# Side-chain requirements of a minibinder interface with a PRC-barrel protein

The binding site on the PRC-barrel domain-containing protein posed a problem of mixed chemistry. Aliphatic and aromatic side chains lay beside charged groups and the exposed backbone of a strand, so a binder had to cover nonpolar surface without leaving buried polar groups unpartnered. An 81-residue minibinder was varied against this site, and each variant was compared with the baseline, meaning the best design up to that point. All structures and effects on binding reported here were computed, and none was measured.

Target sequence: MRTHGHGHPGDMFPAENLRDWRGEKVIDPDGDKIGSLEAIYFDTATDEPAFVTVQIGIIGRHRLAFVPLAGATVTPSAVRVRFDKKLVGDAPTIDLDGELTAADEPAVFAHYNLPYATGAAGERRLARR

Starting binder sequence: MLEELKEIIKKPDRTVSIDELNEMFKQLTLEEFIELEKVAEERIKKKKNVFMVRIIYRILKIYLGKKYRKFLKEKEKEKNQ

Backbone model:
Amino acid sequence: MRTHGHGHPGDMFPAENLRDWRGEKVIDPDGDKIGSLEAIYFDTATDEPAFVTVQIGIIGRHRLAFVPLAGATVTPSAVRVRFDKKLVGDAPTIDLDGELTAADEPAVFAHYNLPYATGAAGERRLARR
Amino acid sequence: MLEELKEIIKKPDRTVSIDELNEMFKQLTLEEFIELEKVAEERIKKKKNVFMVRIIYRILKIYLGKKYRKFLKEKEKEKNQ
Repeated sequence: MRTHGHGHPGDMFPAENLRDWRGEKVIDPDGDKIGSLEAIYFDTATDEPAFVTVQIGIIGRHRLAFVPLAGATVTPSAVRVRFDKKLVGDAPTIDLDGELTAADEPAVFAHYNLPYATGAAGERRLARR
Repeated sequence: MLEELKEIIKKPDRTVSIDELNEMFKQLTLEEFIELEKVAEERIKKKKNVFMVRIIYRILKIYLGKKYRKFLKEKEKEKNQ
């Protein structure tokens, strides 16, 4: 167990910056890079991974796009989704620090022609880790 | 399913379907998840070729968290009986 103490040189290196962690790529069926994996969203009804958020856009205008994991694969170097880059580029987005509300979920599902029903008691159908 | 998942984590050199991964995870017990978590964490420490393991680990932690919360609820019920 580590305790916090004086700043040692080793303490500066053991953990990668979150930015390095964000270099994980998401690709479309043709192998084109869509963006960087940000988070995995789980379906609260099934407890299964259902969507990922992917960081897209240009410097100063980064957004998080939602992409379904249905039919997706993980390779040694990328997450490959079943939706092409252009379709994902038009998907609903949130700010980098944003949160997907239950009110916003139907638009995400509709974009990909997926059926939508609210969770019990009007709760979100998608949850993030 | 545990041994198959451990093999995937230890030798992360092939493509894995998310659907297949989910089906395997749904069959694990809490104890098996705890063991798998340890294997994944040890593999990630090697830093080389760990992209796929990191993705599996993120998903694994969510399933583990759910199983652990259920375990705590059951233990609390036994204490109150």

Target residues are identified as such throughout; all other residues, and all mutations, belong to the binder.

## Helix 4 and the nonpolar face of the target

Pro12Asp + Asp19Arg + Arg54Tyr scored below the baseline, which was the starting design. Loop position 12 still only grazed target Pro76, and position 19 in helix 2 lost its faint contact with target Gly71. In helix 4, Tyr54 lay against target Trp21 as the arginine had. These small differences did not explain the decline.

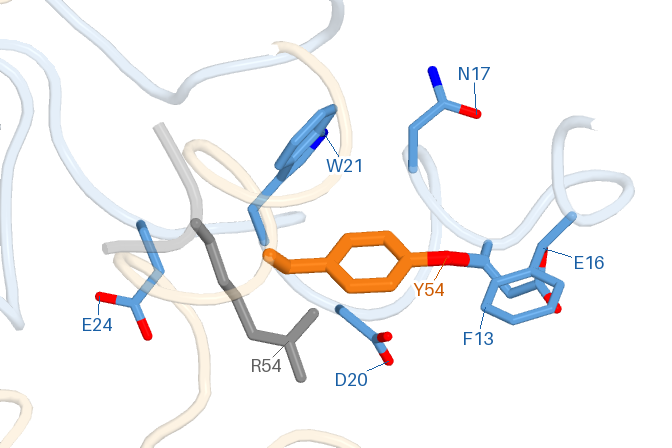
Arg54Tyr near target Asp20, Trp21 and Glu24, with the old side chain in gray, the new one in orange and target residues in blue. Only one of the repeated predictions is pictured each time, with dashes for its possible hydrogen bonds; the discussion ignores those that don't recur across predictions.

Lys26His + Ile55Tyr + Ile59Trp also scored below the baseline. In helix 2, His26 replaced a salt bridge to target Glu48 with a hydrogen bond and packing. Tyr55 reached target Trp21 and Ile40 but left Val79, while Trp59 exchanged target Ile40 for Phe42. The two rings may have been too bulky for spaces that had held isoleucines, although the lost charge pair could also have mattered.

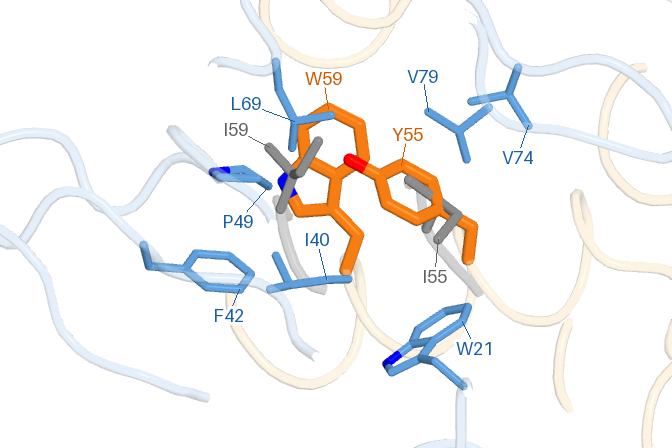
Ile55Tyr + Ile59Trp among target Trp21, Ile40, Phe42, Pro49 and Val74.

Thr15Ile + Met52Tyr + Ile55Ala scored far below the baseline. Ile15 added target Thr75 to its contact with target Thr73, and Tyr52 extended to target Pro76. Ala55, however, kept target Val74 but no longer reached Val79. A lone methyl group plausibly left this nonpolar patch underfilled, though its effect was not isolated.

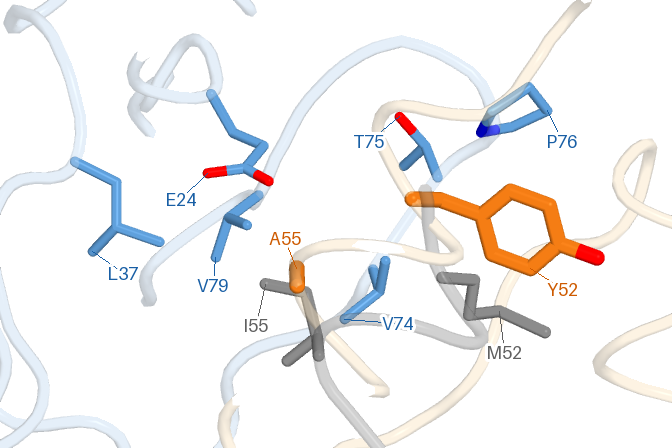
Met52Tyr + Ile55Ala beside target Val74, Thr75, Pro76 and Val79.

With Val16Thr + Arg54Lys + Tyr63Phe, the design scored about level with the baseline. Loop residue 16 kept its hydrogen bond to target Val74, a link between backbones that needs no particular side chain. Lys54 left target Trp21 and only brushed Asp20, whereas Phe63 kept target Pro49 and added Glu48. These changes were either minor or offsetting, and the mutations were not retained.

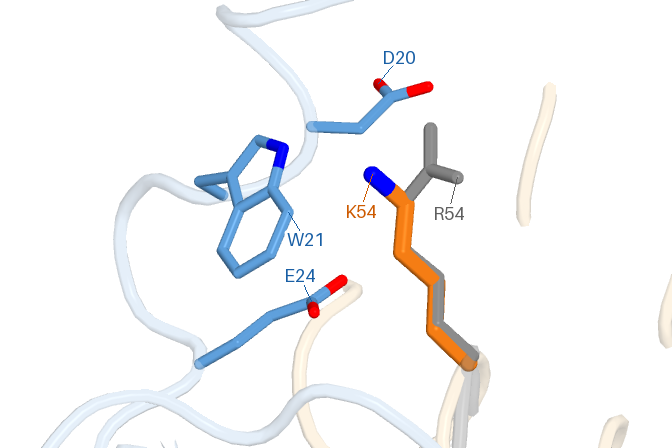
Arg54Lys with target Asp20, Trp21 and Glu24.

Val16Leu + Arg58Tyr + Ile62Asp likewise scored on a par with the baseline and was set aside. The backbone bond at position 16 again survived. Tyr58 gave up the arginine's salt bridge to target Glu24, but spread onto target Met12, Leu18, Phe42 and Arg129 and hydrogen-bonded to the backbone of the last. Asp62 paired with that same arginine, whose positive charge now also lay near the binder's Lys66. Gains and costs may have cancelled.

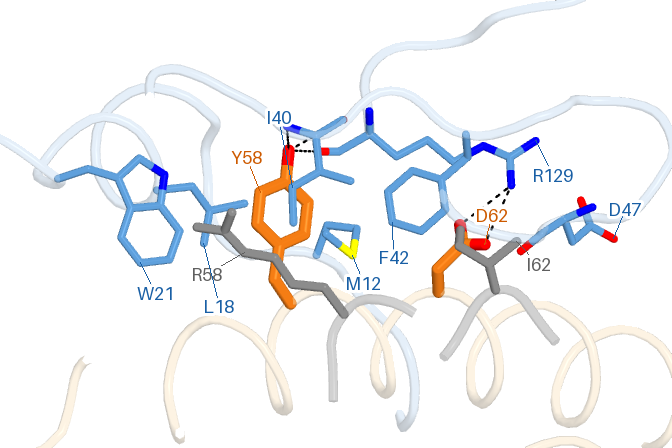
Arg58Tyr + Ile62Asp among target Met12, Trp21, Ile40, Phe42 and Arg129.

## Helices 2 and 4 around target Asp47 to Pro49

Ile18Pro + Asn22His + Lys66Arg scored far below the baseline. No reliable binding pose emerged, so its contacts could not be assigned. In the baseline, Ile18 had shared a backbone hydrogen bond with target Ala72, Asn22 had rested on target Pro49, and Lys66 had paired with target Asp47. Proline lacks an amide hydrogen and restricts the backbone, making Ile18Pro a plausible but unproven cause.

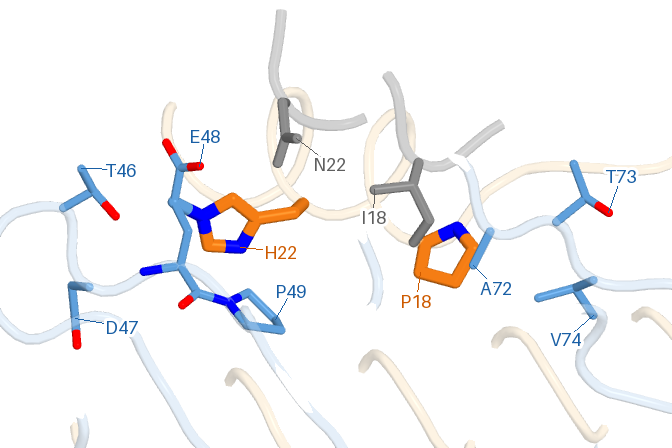
Ile18Pro + Asn22His with target Glu48, Pro49, Ala72 and Val74.

The double mutant Asp19Ala + Ile59Lys scored far below the baseline as well. Ala19 lost only a marginal contact with target Gly71. Lys59 abandoned the isoleucine's packing against target Ile40 and Pro49 for a hydrogen bond to the backbone of target Asp47, and the binder shifted on the site. This suggested that the nonpolar patch accommodated a charge poorly.

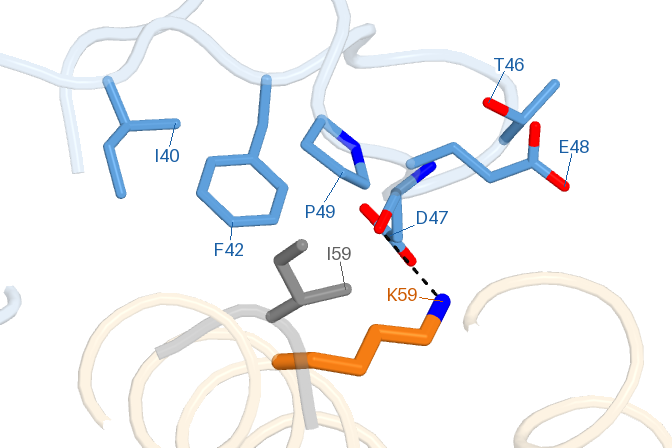
Ile59Lys near target Ile40, Phe42, Asp47 and Pro49.

Lys26Tyr + Lys61Arg + Tyr63Pro scored about the same as the baseline, which stayed in place. Tyr26 lost the salt bridge to target Glu48, and Pro63 lost contact with target Pro49. Position 61, previously unengaged, now lay against target Phe13 and formed a salt bridge with target Glu16. That gain may have offset both the losses and the usual cost of proline in a helix.

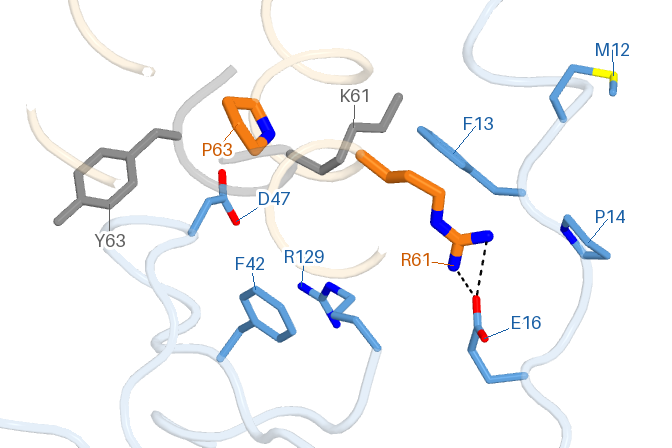
Lys61Arg + Tyr63Pro with target Phe13, Glu16, Phe42 and Asp47.

The variant Ile59Ala + Ile62Leu + Lys66Arg scored far below the baseline. Leu62 preserved the packing against target Phe42 and Arg129. Arg66 kept the salt bridge to target Asp47 but approached the like charge of target Arg129, and Ala59 reached neither target Ile40 nor Pro49. Lost nonpolar contact at position 59 was a likely liability, perhaps compounded by repulsion.

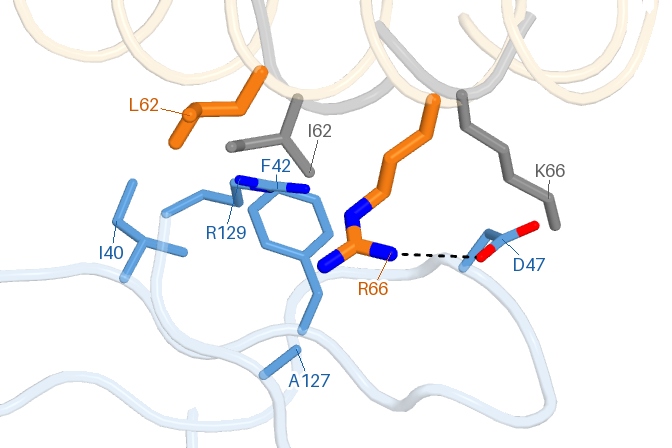
Ile62Leu + Lys66Arg near target Phe42, Asp47 and Arg129, with the old binder superimposed on the new pose.

Ile18Tyr + Ile59Glu + Lys61Glu also scored far below the baseline, and the binder could not be placed with confidence. Tyrosine may have crowded the place of Ile18 against target Ala72 and Val74, while Glu59 introduced a charge where nonpolar packing had been, close to the acidic target Asp47 and Glu48. Without a dependable structure, both explanations remained conjecture.

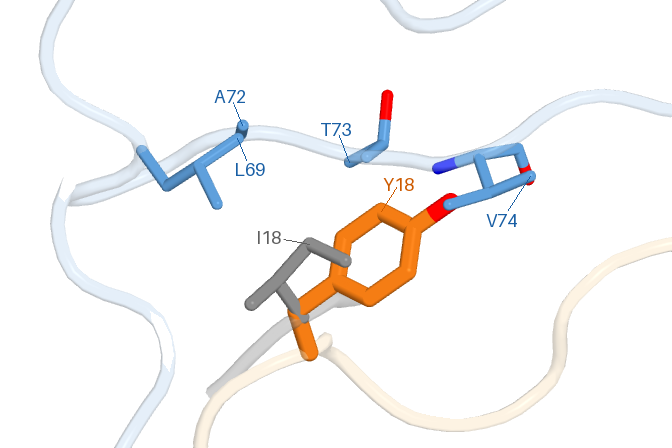
Ile18Tyr beside target Leu69, Ala72, Thr73 and Val74, with the variant superimposed on the earlier design's pose.

## Helix 4 between target Phe42 and Pro76

Arg58His + Tyr63Phe scored above the baseline. His58 surrendered the salt bridge to target Glu24 and the contact with target Trp21, but kept target Ile40 and added Met12, Phe42 and Arg129, with a hydrogen bond to that arginine's backbone. Phe63 only skimmed target Asp47 to Pro49, while Phe51 gained target Trp21 and Ile55 gained target Ile40. A compact ring able to pack and hydrogen-bond may have suited position 58, although Tyr58 had made similar contacts in a variant with no net gain, and neither mutation was tested alone. Both were carried into the new baseline.

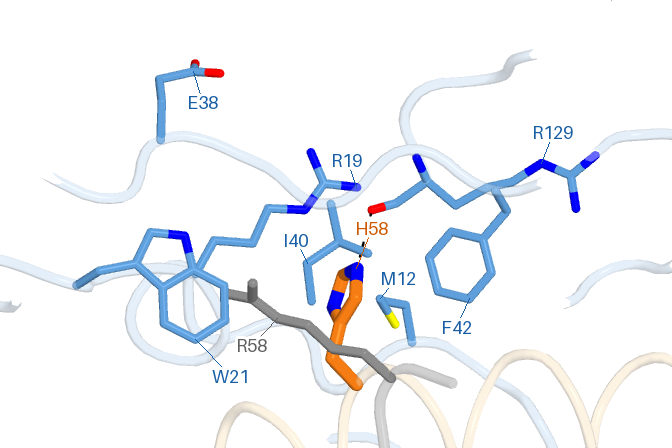
Arg58His among target Met12, Trp21, Ile40, Phe42 and Arg129.

Leu28Met + Phe51Leu + Met52Leu scored roughly level with this baseline and was not adopted. Loop position 28 had no lasting contact before or after. Leu51 retained target Glu24, Ser77 and Ala78 but lost the phenylalanine's reach to target Trp21, Leu37, Pro76 and Val79. Leu52 kept target Val74 and lost Thr75. Leucines thus seemed tolerated, though the reduced packing did not explain why.

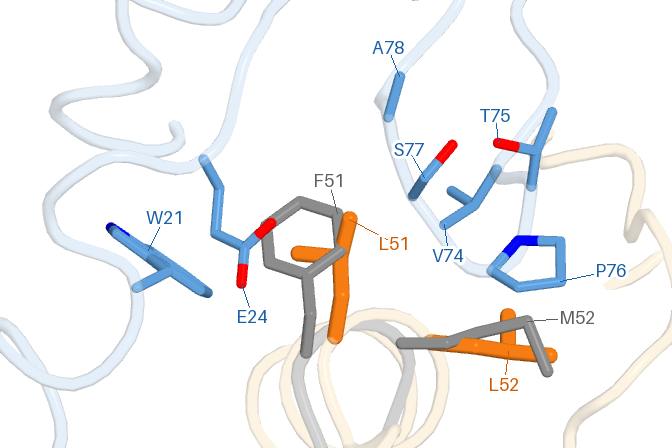
Phe51Leu + Met52Leu beside target Trp21, Glu24 and Val74 to Ala78.

Phe51Trp + Leu64Val + Tyr68Lys scored far below the baseline. Trp51 hydrogen-bonded to the backbone of target Pro76 but packed only against that residue and target Glu24. Farther along helix 4, Val64 and Lys68 both lost target Pro9, and Val64 also lost target Gly10. A poorly fitting indole, release of this target loop, or both could have been responsible.

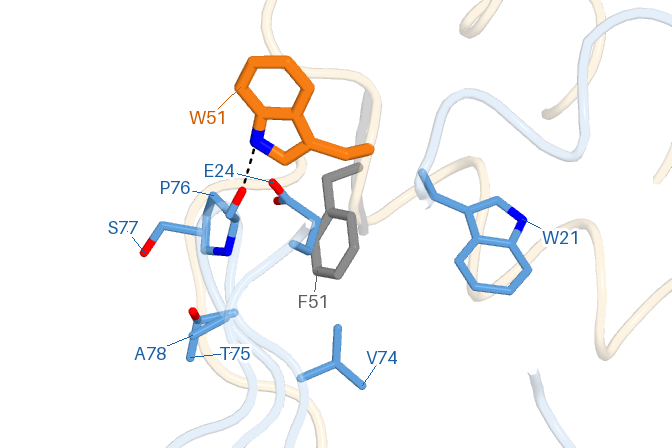
Phe51Trp near target Trp21, Glu24, Pro76 and Ser77.

With Thr15Gln + Met52Trp + Arg54Asp, the design again scored far below the baseline. Gln15 moved from target Thr73 to Thr75, and Trp52 added target Pro76. Asp54 lost a hydrogen bond to the backbone of target Asn17 and instead touched target Arg19. A carboxylate may have been unfavorable near target Asp20 and Glu24. As before, an aromatic residue at 52 and replacement of Thr15 accompanied a large drop, but their effects could not be separated.

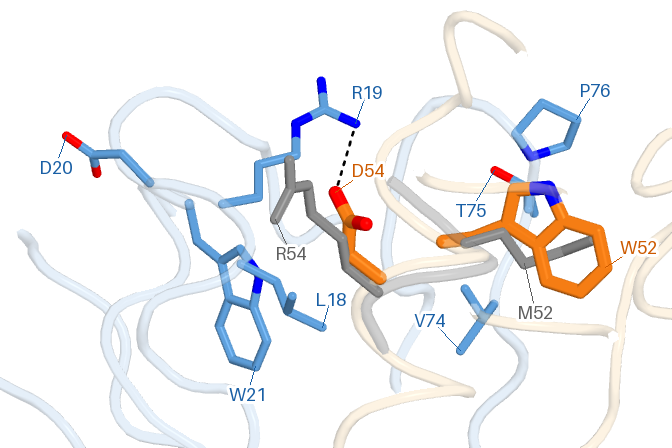
Met52Trp + Arg54Asp with target Arg19, Asp20, Trp21 and Val74 to Pro76.

## The strand at target Val74 and the acidic loop

Val16Lys + Asn22Thr + Ile55Met scored above the baseline, and all three mutations were carried forward. Lys16 maintained the backbone bond to target Val74, and Thr22 lay against target Glu48 instead of Pro49. Met55 kept target Trp21, Ile40 and Val74 while also reaching Val79. Nearby, Thr15, Ile18 and Phe51 gained target Thr75, Leu69 and Val74, respectively. Flexible, unbranched methionine may have fitted a space for which alanine was too short and tyrosine too bulky, though the improvement belonged to the set as a whole.

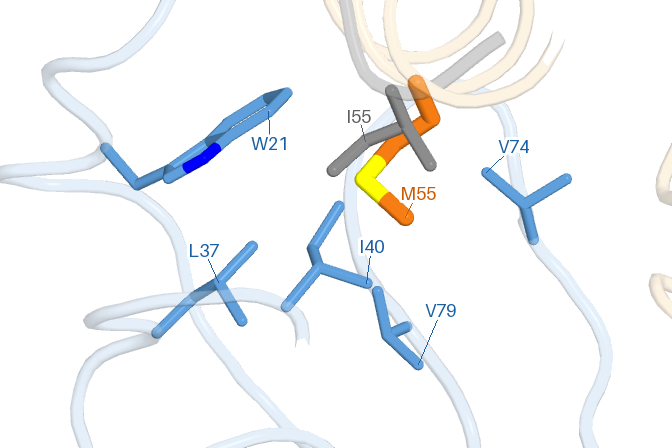
Ile55Met among target Trp21, Leu37, Ile40, Val74 and Val79.

Leu21Ala + Lys66Arg scored below the updated baseline. Ala21 in helix 2 lost a slight contact with target Val74. Arg66 kept the salt bridge to target Asp47, added packing against target Thr46 and hydrogen-bonded to the backbone of target Ala45, but Met52 lost target Thr75 and Pro76. Removing the leucine may have loosened support along the strand, although a cost from the arginine could not be excluded.

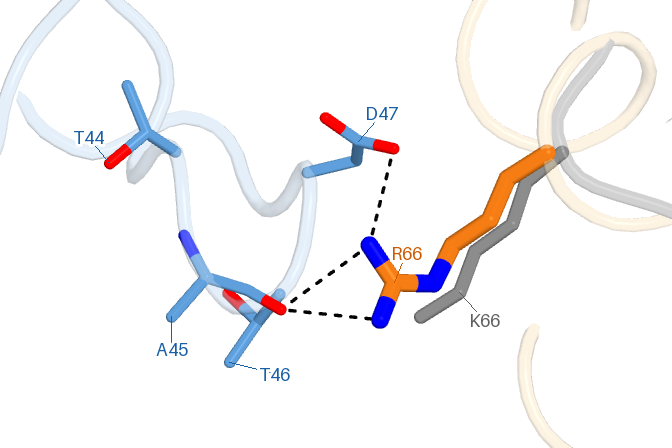
Lys66Arg beside target Thr44, Ala45, Thr46 and Asp47.

## The interface as a whole

The best design carried Val16Lys + Asn22Thr + Ile55Met + Arg58His + Tyr63Phe. It scored far above the starting design, and its interface was predicted with confidence.

Final binder sequence: MLEELKEIIKKPDRTKSIDELTEMFKQLTLEEFIELEKVAEERIKKKKNVFMVRMIYHILKIFLGKKYRKFLKEKEKEKNQ

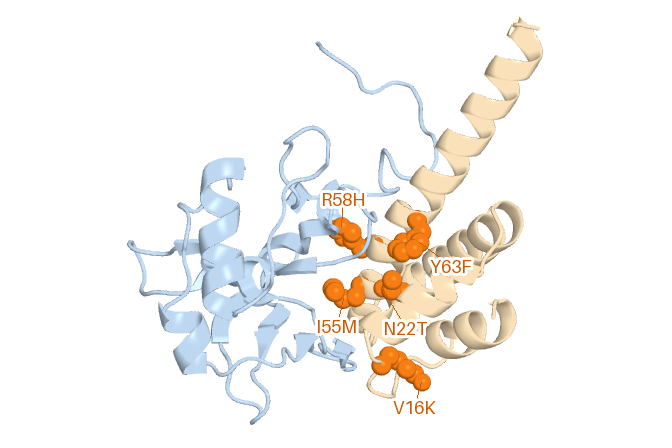
The final complex, with the target in pale blue, the binder in pale orange and side chains that differ from the start as orange spheres.

The predictions favored a binder that paired its backbone with target Val74 and Ala72 through positions 16 and 18, and laid moderately sized nonpolar side chains from helix 4 across target Trp21, Ile40, Phe42, Pro49 and Val79. Position 16 accepted varied side chains, whereas position 18 was best left as isoleucine. The preferred core had phenylalanine at 51 and methionine at 52, with leucines tolerated at both, followed by methionine at 55, histidine at 58 and isoleucine at 59. At the rim, Lys26 and Lys66 complemented target Glu48 and Asp47, Arg54 paired with target Glu24, and Leu64 and Tyr68 covered target Pro9.

Because mutations were always combined, the features to avoid were inferred from patterns. Every variant that replaced Ile59, whether with a small, bulky or charged residue, scored below its baseline. The predictions also disfavored variants with proline or tyrosine at 18, tryptophan at 51, large aromatics at 52, tyrosine or aspartate at 54, alanine or tyrosine at 55, or arginine at 66. Overall, they favored close nonpolar fit over bulk at the center, with charges kept at the edge beside complementary partners.